# Substitutions in a minibinder against a SpoVT/AbrB-like domain

The surface covered by the starting binder combined hydrophobic side chains on the target's strands with polar groups, positively charged loops and the beginning of a helix. The target was a SpoVT/AbrB-like domain protein from Bacillaceae, and the 80-residue minibinder met it mainly through its first and third helices.

Target sequence: MYEIGTFPDKLTDTGLFCILNRTQSITIPIIIRDTLSLTAGDEVIVGLTSNSKELLIQKLIGQTLENIMIISNKGSIRIPEELMKTLYLKKGEVFHIYISIDESVILLKSKNYRA

Starting binder: SKENIIEMLKAIIYELDEIGIQEEKYELQNEMNEGFKKARKKLKKSVKKLLKKVEKADGGFEKLEEEAFKFLDEVEELQQ

In silico complex, binder last:
Amino acid sequence: MYEIGTFPDKLTDTGLFCILNRTQSITIPIIIRDTLSLTAGDEVIVGLTSNSKELLIQKLIGQTLENIMIISNKGSIRIPEELMKTLYLKKGEVFHIYISIDESVILLKSKNYRA
Amino acid sequence: SKENIIEMLKAIIYELDEIGIQEEKYELQNEMNEGFKKARKKLKKSVKKLLKKVEKADGGFEKLEEEAFKFLDEVEELQQ
Repeated sequence: MYEIGTFPDKLTDTGLFCILNRTQSITIPIIIRDTLSLTAGDEVIVGLTSNSKELLIQKLIGQTLENIMIISNKGSIRIPEELMKTLYLKKGEVFHIYISIDESVILLKSKNYRA
Repeated sequence: SKENIIEMLKAIIYELDEIGIQEEKYELQNEMNEGFKKARKKLKKSVKKLLKKVEKADGGFEKLEEEAFKFLDEVEELQQ
């Protein structure tokens, strides 16, 4: 039930991308996974920013009742169907990746896409 | 969807270049990476070919998009 909202000023543009694949998953580049200490089998919370415009991913450090996903062996994270619908996401969407190391947060920003 | 396919392919090319930068740092620690380097360069050449094909295309974008997703799958395999 958590929306992961962070102050945008604390996010670093990684200059990297990920792409929504045909299985409704995105793969986090390995350099980002190493930086945030994310490995296969780790649990993450996949949610929305406070304005419900962008995907936010945070490493699970406690318990939550919402949108827990498991990082695959390939470093991929499935996007919950409800978020696909809320954001009108379709396969092939390109995301720019922003991170906060201190908060272990990944923000995925897409172009101004309209479904 | 032509514009989205083009953007996907450009992002794939960019990601392959970033992998290449990490391979240079990695080579000092893992001499087995010659096969990955060859596969990455071949993949980049193939993706660039598809990008040019899409830019010139006047239709058939469903097939071209499927080809783009196949390349995305290959890039994701490189990042394990």

All structures and outcomes here came from prediction rather than measurement, and real binding may differ. Each step was made from, and compared with, the best design so far, called the reference. Target residues are labelled as such; all others belong to the binder.

## 1. A11->W + E15->K + K70->Q + E77->R

This variant ranked far worse than the starting design and could not be placed on the target with confidence. In helix 1, A11 had rested against target F17 and I19, where tryptophan may have been too bulky. In helix 3, arginine removed the negative charge that had paired E77 with target K74. E15 and K70 had only grazed the target.

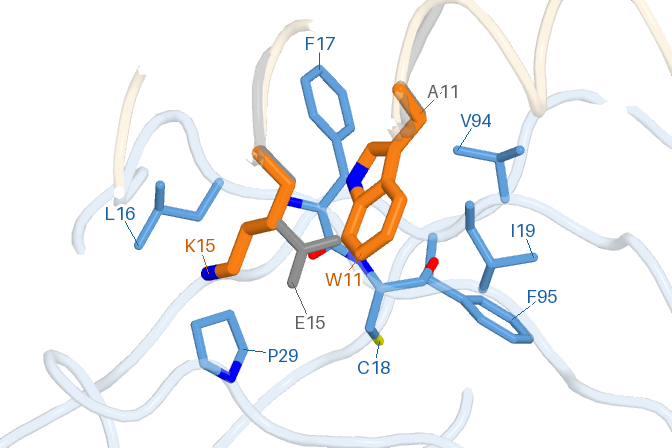
A11->W and E15->K are overlaid on the reference pose near target F17, I19 and V94, with old side chains gray, new ones orange and target residues blue. Only one of the repeated predictions is pictured each time, with dashes for its possible hydrogen bonds; the description keeps to bonds found in a majority of the models.

## 2. E66->I + K70->Q + E77->Y

These substitutions were predicted to impair binding. E66 and E77 had formed salt bridges with target R22 and K74, whereas none of the new side chains kept a steady contact. The binder shifted, bringing E15 to target I19 but breaking the hydrogen bonds from N4 and Y14 to the target backbone. The acids may have helped hold helix 3 against the basic loops.

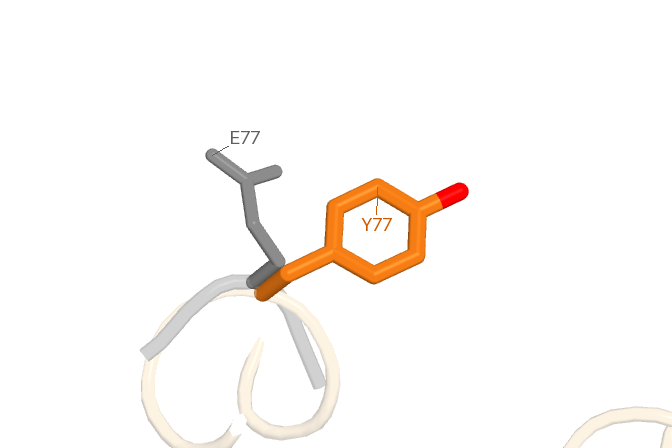
E77->Y is shown with the reference overlaid on the variant's pose and no target residue near enough to draw.

## 3. E7->K + F69->I + K70->A + D73->N

The design scored far below the reference, and its binding mode was uncertain. F69 had lain against target N21, R22, K91 and G92, while D73 had paired with target R22, a salt bridge that neutral asparagine cannot make. Lysine also reversed the charge at position 7, beside target V94 and near target K111. Any of these changes could have contributed.

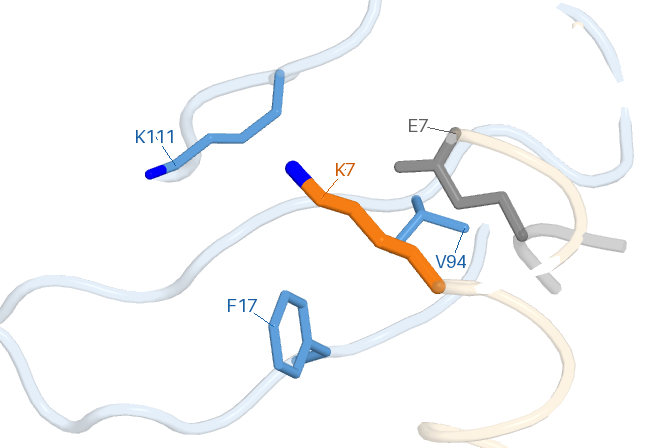
E7->K is shown beside target F17, V94 and K111.

## 4. M8->F + A11->I + E66->D

Binding was predicted to be much weaker, with no reliable pose. M8 and A11 had both touched target I19, with M8 also reaching target G92. A rigid ring and a branched side chain may have crowded this close approach of helix to strand. Aspartate kept the charge that had paired E66 with target R22, but shortened its reach.

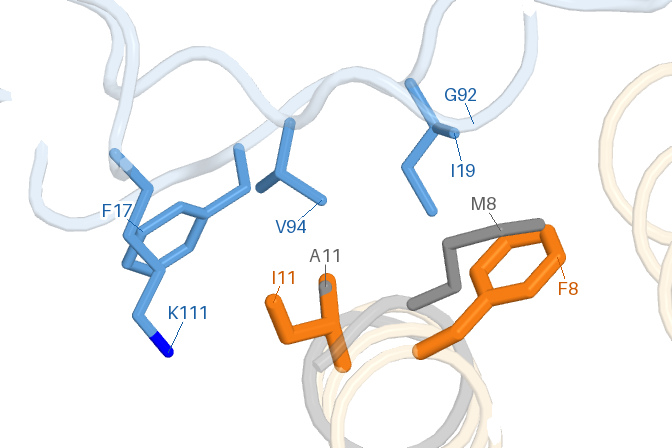
A11->I and M8->F are shown with target F17, I19, G92 and V94.

## 5. E7->P + L72->Q + Q79->G

This combination also ranked far worse and left the complex poorly defined. Proline and glycine both tend to destabilize helices, and here they replaced residues touching target V94 (E7) and target I30 and R33 (Q79). Glutamine at 72 put a polar group where leucine had covered target I19 and N21.

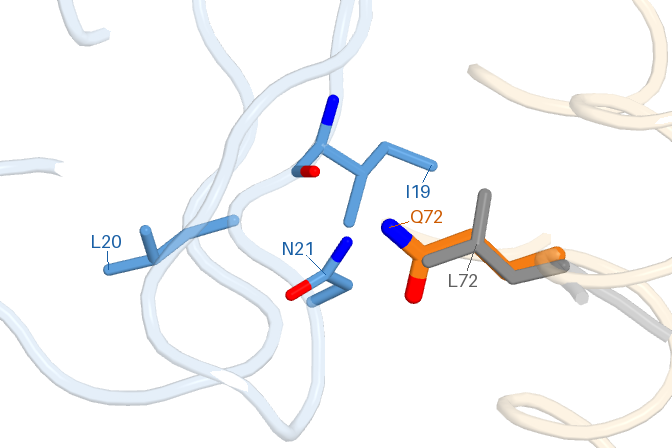
L72->Q is shown next to target I19, L20 and N21.

## 6. N4->E + E7->L + Q22->Y + F71->Y

Together these substitutions were predicted to improve binding, and the variant became the reference. L7 kept the contact with target V94 and extended it to target K111 and N112, plausibly suiting the nonpolar valine better than glutamate had. Where Q22 had merely brushed target I31, Y22 lay against target I30, I31 and D34 and hydrogen-bonded to the aspartate.

E4 gave up the hydrogen bond to the backbone of target G92, which M8 also stopped touching, and position 71 remained without steady contact. Positions 7 and 22 were the likeliest sources of the gain, although neither was tested alone.

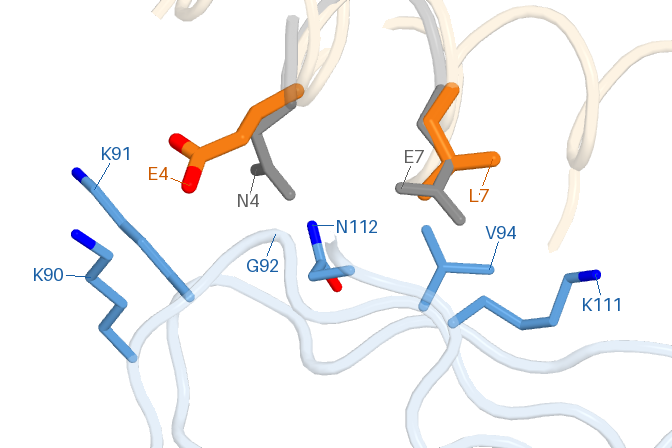
E7->L and N4->E are shown with target K90, G92, V94, K111 and N112.

## 7. D73->E + E76->Q + Q80->R

The variant scored far below the new reference. Its contacts changed little: E73 still paired with target R22, and R80 touched target K74 as Q80 had. Q76 kept the hydrogen bond to target T27 but lost the one to target N21. Trading an acid for an amide and adding arginine near a lysine may have been electrostatically unfavorable, but the contacts hardly explained so large a drop.

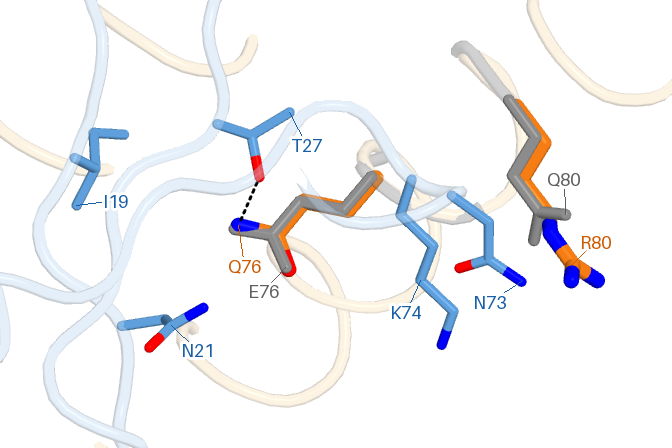
E76->Q and Q80->R are shown near target N21, T27 and K74.

## 8. I12->L + Y14->I + E15->Q + E18->D

Predicted binding was essentially unchanged, so the reference stayed. L12 loosened the contact with target I19, and Q15 touched the target only lightly. I14 still covered target L16 and F17 but, lacking a hydroxyl, lost the hydrogen bond to the backbone of target G15. D18 left target L16 for target P29 and I30, hydrogen-bonding to the I30 backbone. Gains and losses may have cancelled.

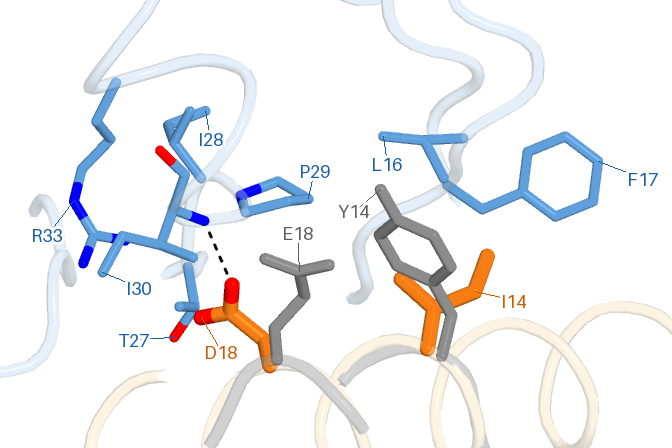
Y14->I and E18->D are shown near target L16, F17, P29 and I30, with the reference overlaid on the variant's pose.

## 9. Y14->V + E65->D + E76->Q

A large loss of binding was predicted. Tyrosine had spanned target G15, L16 and F17, but the small valine reached only F17. Q76 again lost the hydrogen bond to target N21, while position 65 skimmed target K91 as before. A new contact between A11 and target V94 evidently did not compensate.

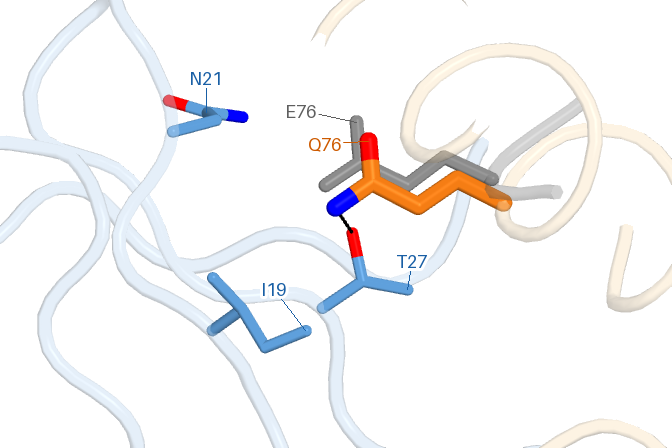
E76->Q is shown with target I19, N21 and T27.

## 10. E4->M + Y14->M + E15->D + E76->Q

This design ranked about level with the reference and was not kept. M14, like valine, touched only target F17, and Q76 again lacked the bond to target N21, so those losses did not always bring a worse ranking. They may have been offset by D15, which settled against target L16 and F17 and hydrogen-bonded to the F17 backbone, or by M4 and M8, which now met target G92.

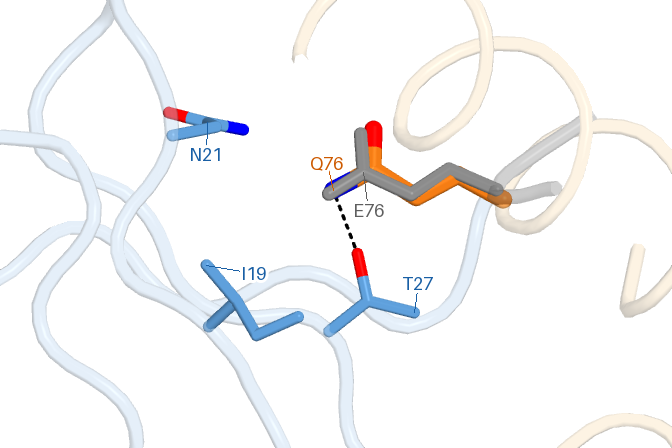
E76->Q is shown beside target I19, N21 and T27.

## 11. Y14->Q + E15->Q + Q79->M

The variant was predicted to bind more tightly, and all three substitutions were carried forward. Q14 preserved the hydrogen bond to the backbone of target G15 and the contact with target F17, while Q15 added a hydrogen bond to the F17 backbone. Amides can both donate and accept hydrogen bonds, which suits an exposed strand edge.

At the end of helix 3, M79 exchanged glutamine's hydrogen bond to target I30 for packing against target T27 and P29, keeping its backbone bond to target R33. M8 regained target G92 and A11 reached target V94, although I12 left target I19. The credit could not be divided among the substitutions.

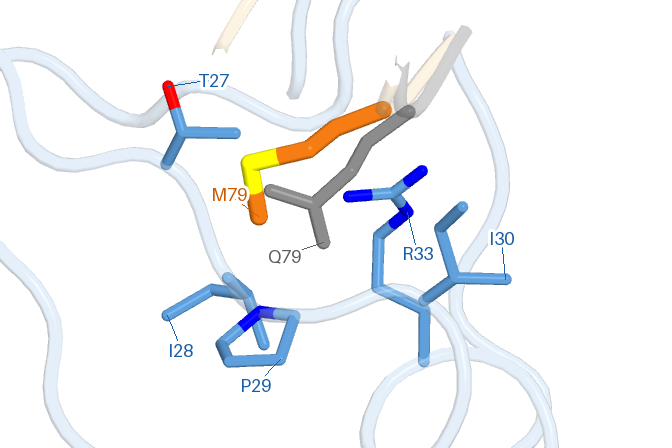
Q79->M is shown with target T27, P29, I30 and R33.

## 12. M8->I + Y22->S + F69->E + M79->R

These changes ranked far worse, and no dependable pose emerged. Serine was probably too short to replace Y22 against target I30 and D34, and isoleucine altered the shape facing target I19 and G92. Charged side chains replaced the nonpolar packing of F69 and M79, with R79 risking repulsion from target R33.

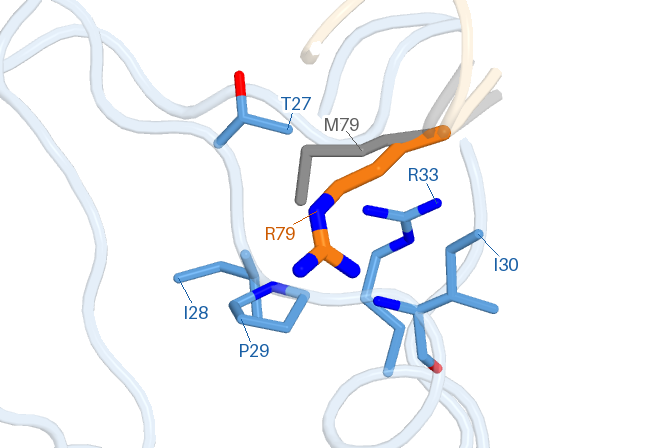
M79->R is overlaid on the reference pose near target T27, P29 and R33.

## 13. E4->K + L7->I + Y22->I + E76->R

Again the score fell far below the reference, with the binder's placement in doubt. E4 had by now formed a salt bridge with target K90, and E76 had hydrogen-bonded to target N21 and T27. Making both positive probably disagreed with this lysine-rich surface. The isoleucines also changed the shape facing target V94 and removed the hydroxyl that had bonded to target D34.

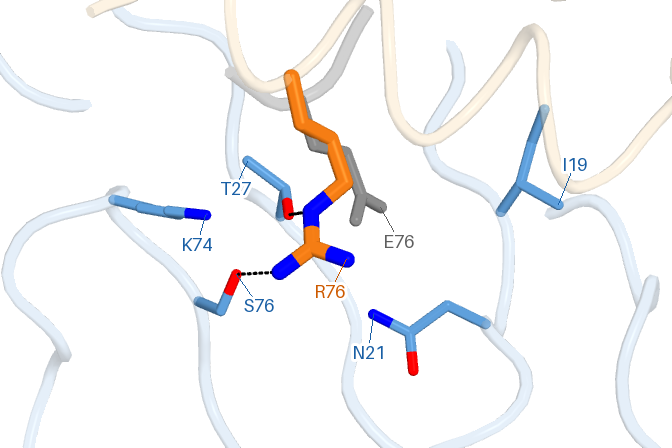
E76->R is shown among target N21, T27 and K74.

## 14. Y22->I + Y26->F + E77->M

The variant was predicted to bind much more weakly. I22 still touched target I30 but could not hydrogen-bond to target D34, and F26 lost the faint contact with that aspartate. M77 gave up the salt bridge with target K74. Further away, Q14 and Q15 lost their bonds to the target backbone, suggesting a wider disturbance that new contacts from E18 to target P29 and I30 did not offset.

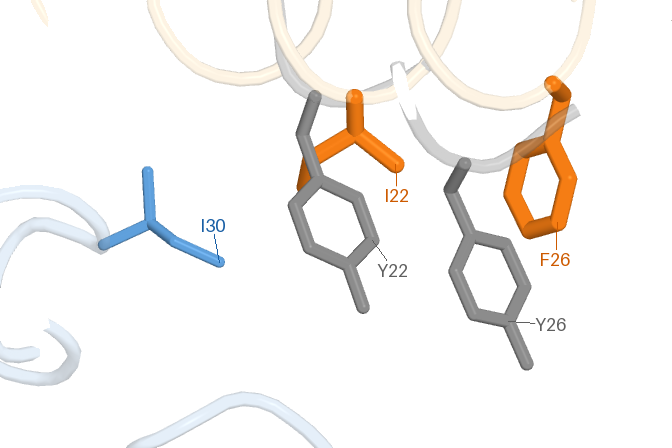
Y22->I and Y26->F are shown near target I30, with the reference overlaid on the variant's pose.

## 15. Q14->Y + Q15->E + Y22->Q + E66->K

This set, which restored three starting residues, ranked far worse. The binder shifted: Y14 covered target L16 and F17 without bonding to target G15, E15 turned from the target F17 backbone to target T27, and Q22 left target I30 and D34. E4 also lost target K90. Position 66 had no steady contact before or after, so the helix 1 changes seemed the likelier cause.

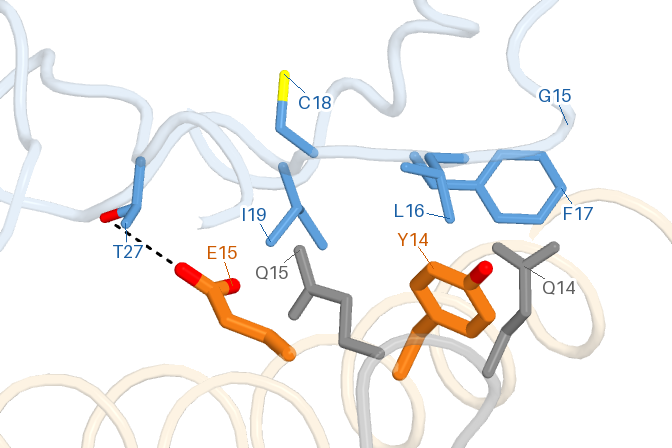
Q14->Y and Q15->E are shown with target G15, L16, F17 and T27.

## 16. E18->D + E66->K + F69->L + E76->D

This variant scored above the reference and replaced it. D18 moved from target L16 to target P29 and I30, bonding to the I30 backbone as in step 8. An acid is well suited to the free backbone NH groups at the start of a helix. L69 kept only target K91 among the phenylalanine's partners, D76 held target N21 while releasing target T27, and K66 made no steady contact.

The binder shifted, bringing L7 onto target F17, M8 onto target V94 and I21 onto target I30, at the cost of the E4 salt bridge, the L7 contact with target K111 and the Q14 bond to target G15. The shorter side chains may have let helix 1 seat better. D18 and K66 had both appeared in variants that did not improve, so the benefit probably depended on the combination.

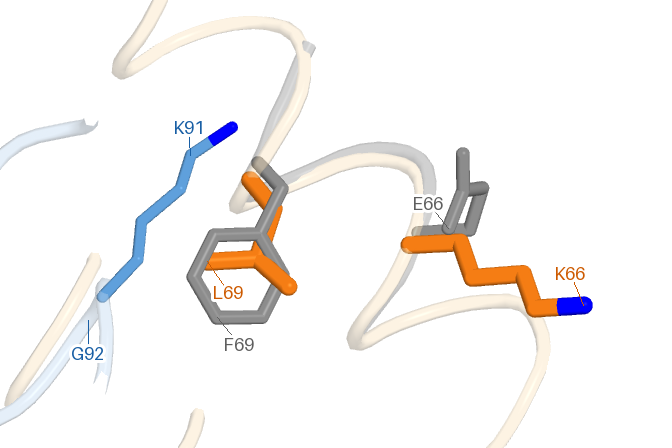
F69->L and E66->K are shown near target K91 and G92, with the reference overlaid on the variant's pose.

## What the predictions favor on this target

The best design combined steps 6, 11 and 16. It ranked far better than the start and had a confidently predicted interface.

Final binder: SKEEIILMLKAIIQQLDDIGIYEEKYELQNEMNEGFKKARKKLKKSVKKLLKKVEKADGGFEKLEKEALKYLDEVDELMQ

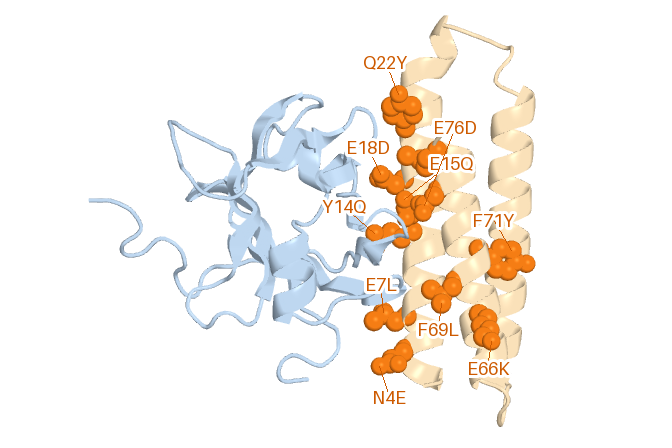
The final complex is shown with the target pale blue, the binder pale orange and side chains differing from the start as orange spheres.

The predictions favored a nonpolar center, with L7, M8, A11 and L72 covering the patch formed by target F17, I19 and V94, and L69 against target K91. Around it they favored hydrogen bonds to the target backbone, from Q14 to target F17 and from D18 to target I30. Methionine suited position 79, ending against target K74. Every replacement of Y22 came in a much poorer variant, although in the final pose I21 and K25 made the main contacts with target I30 and D34.

Helix 3 fared best with an acidic face: D73 finally paired with target K91, E77 with target R22, and D76 hydrogen-bonded to target N21. Because substitutions came in groups, the warnings are tentative, but the predictions argued against bulk at 11, rings or branching at 8, helix breakers, charge at 69 or 79, and positive residues at 4, 7, 76 or 77.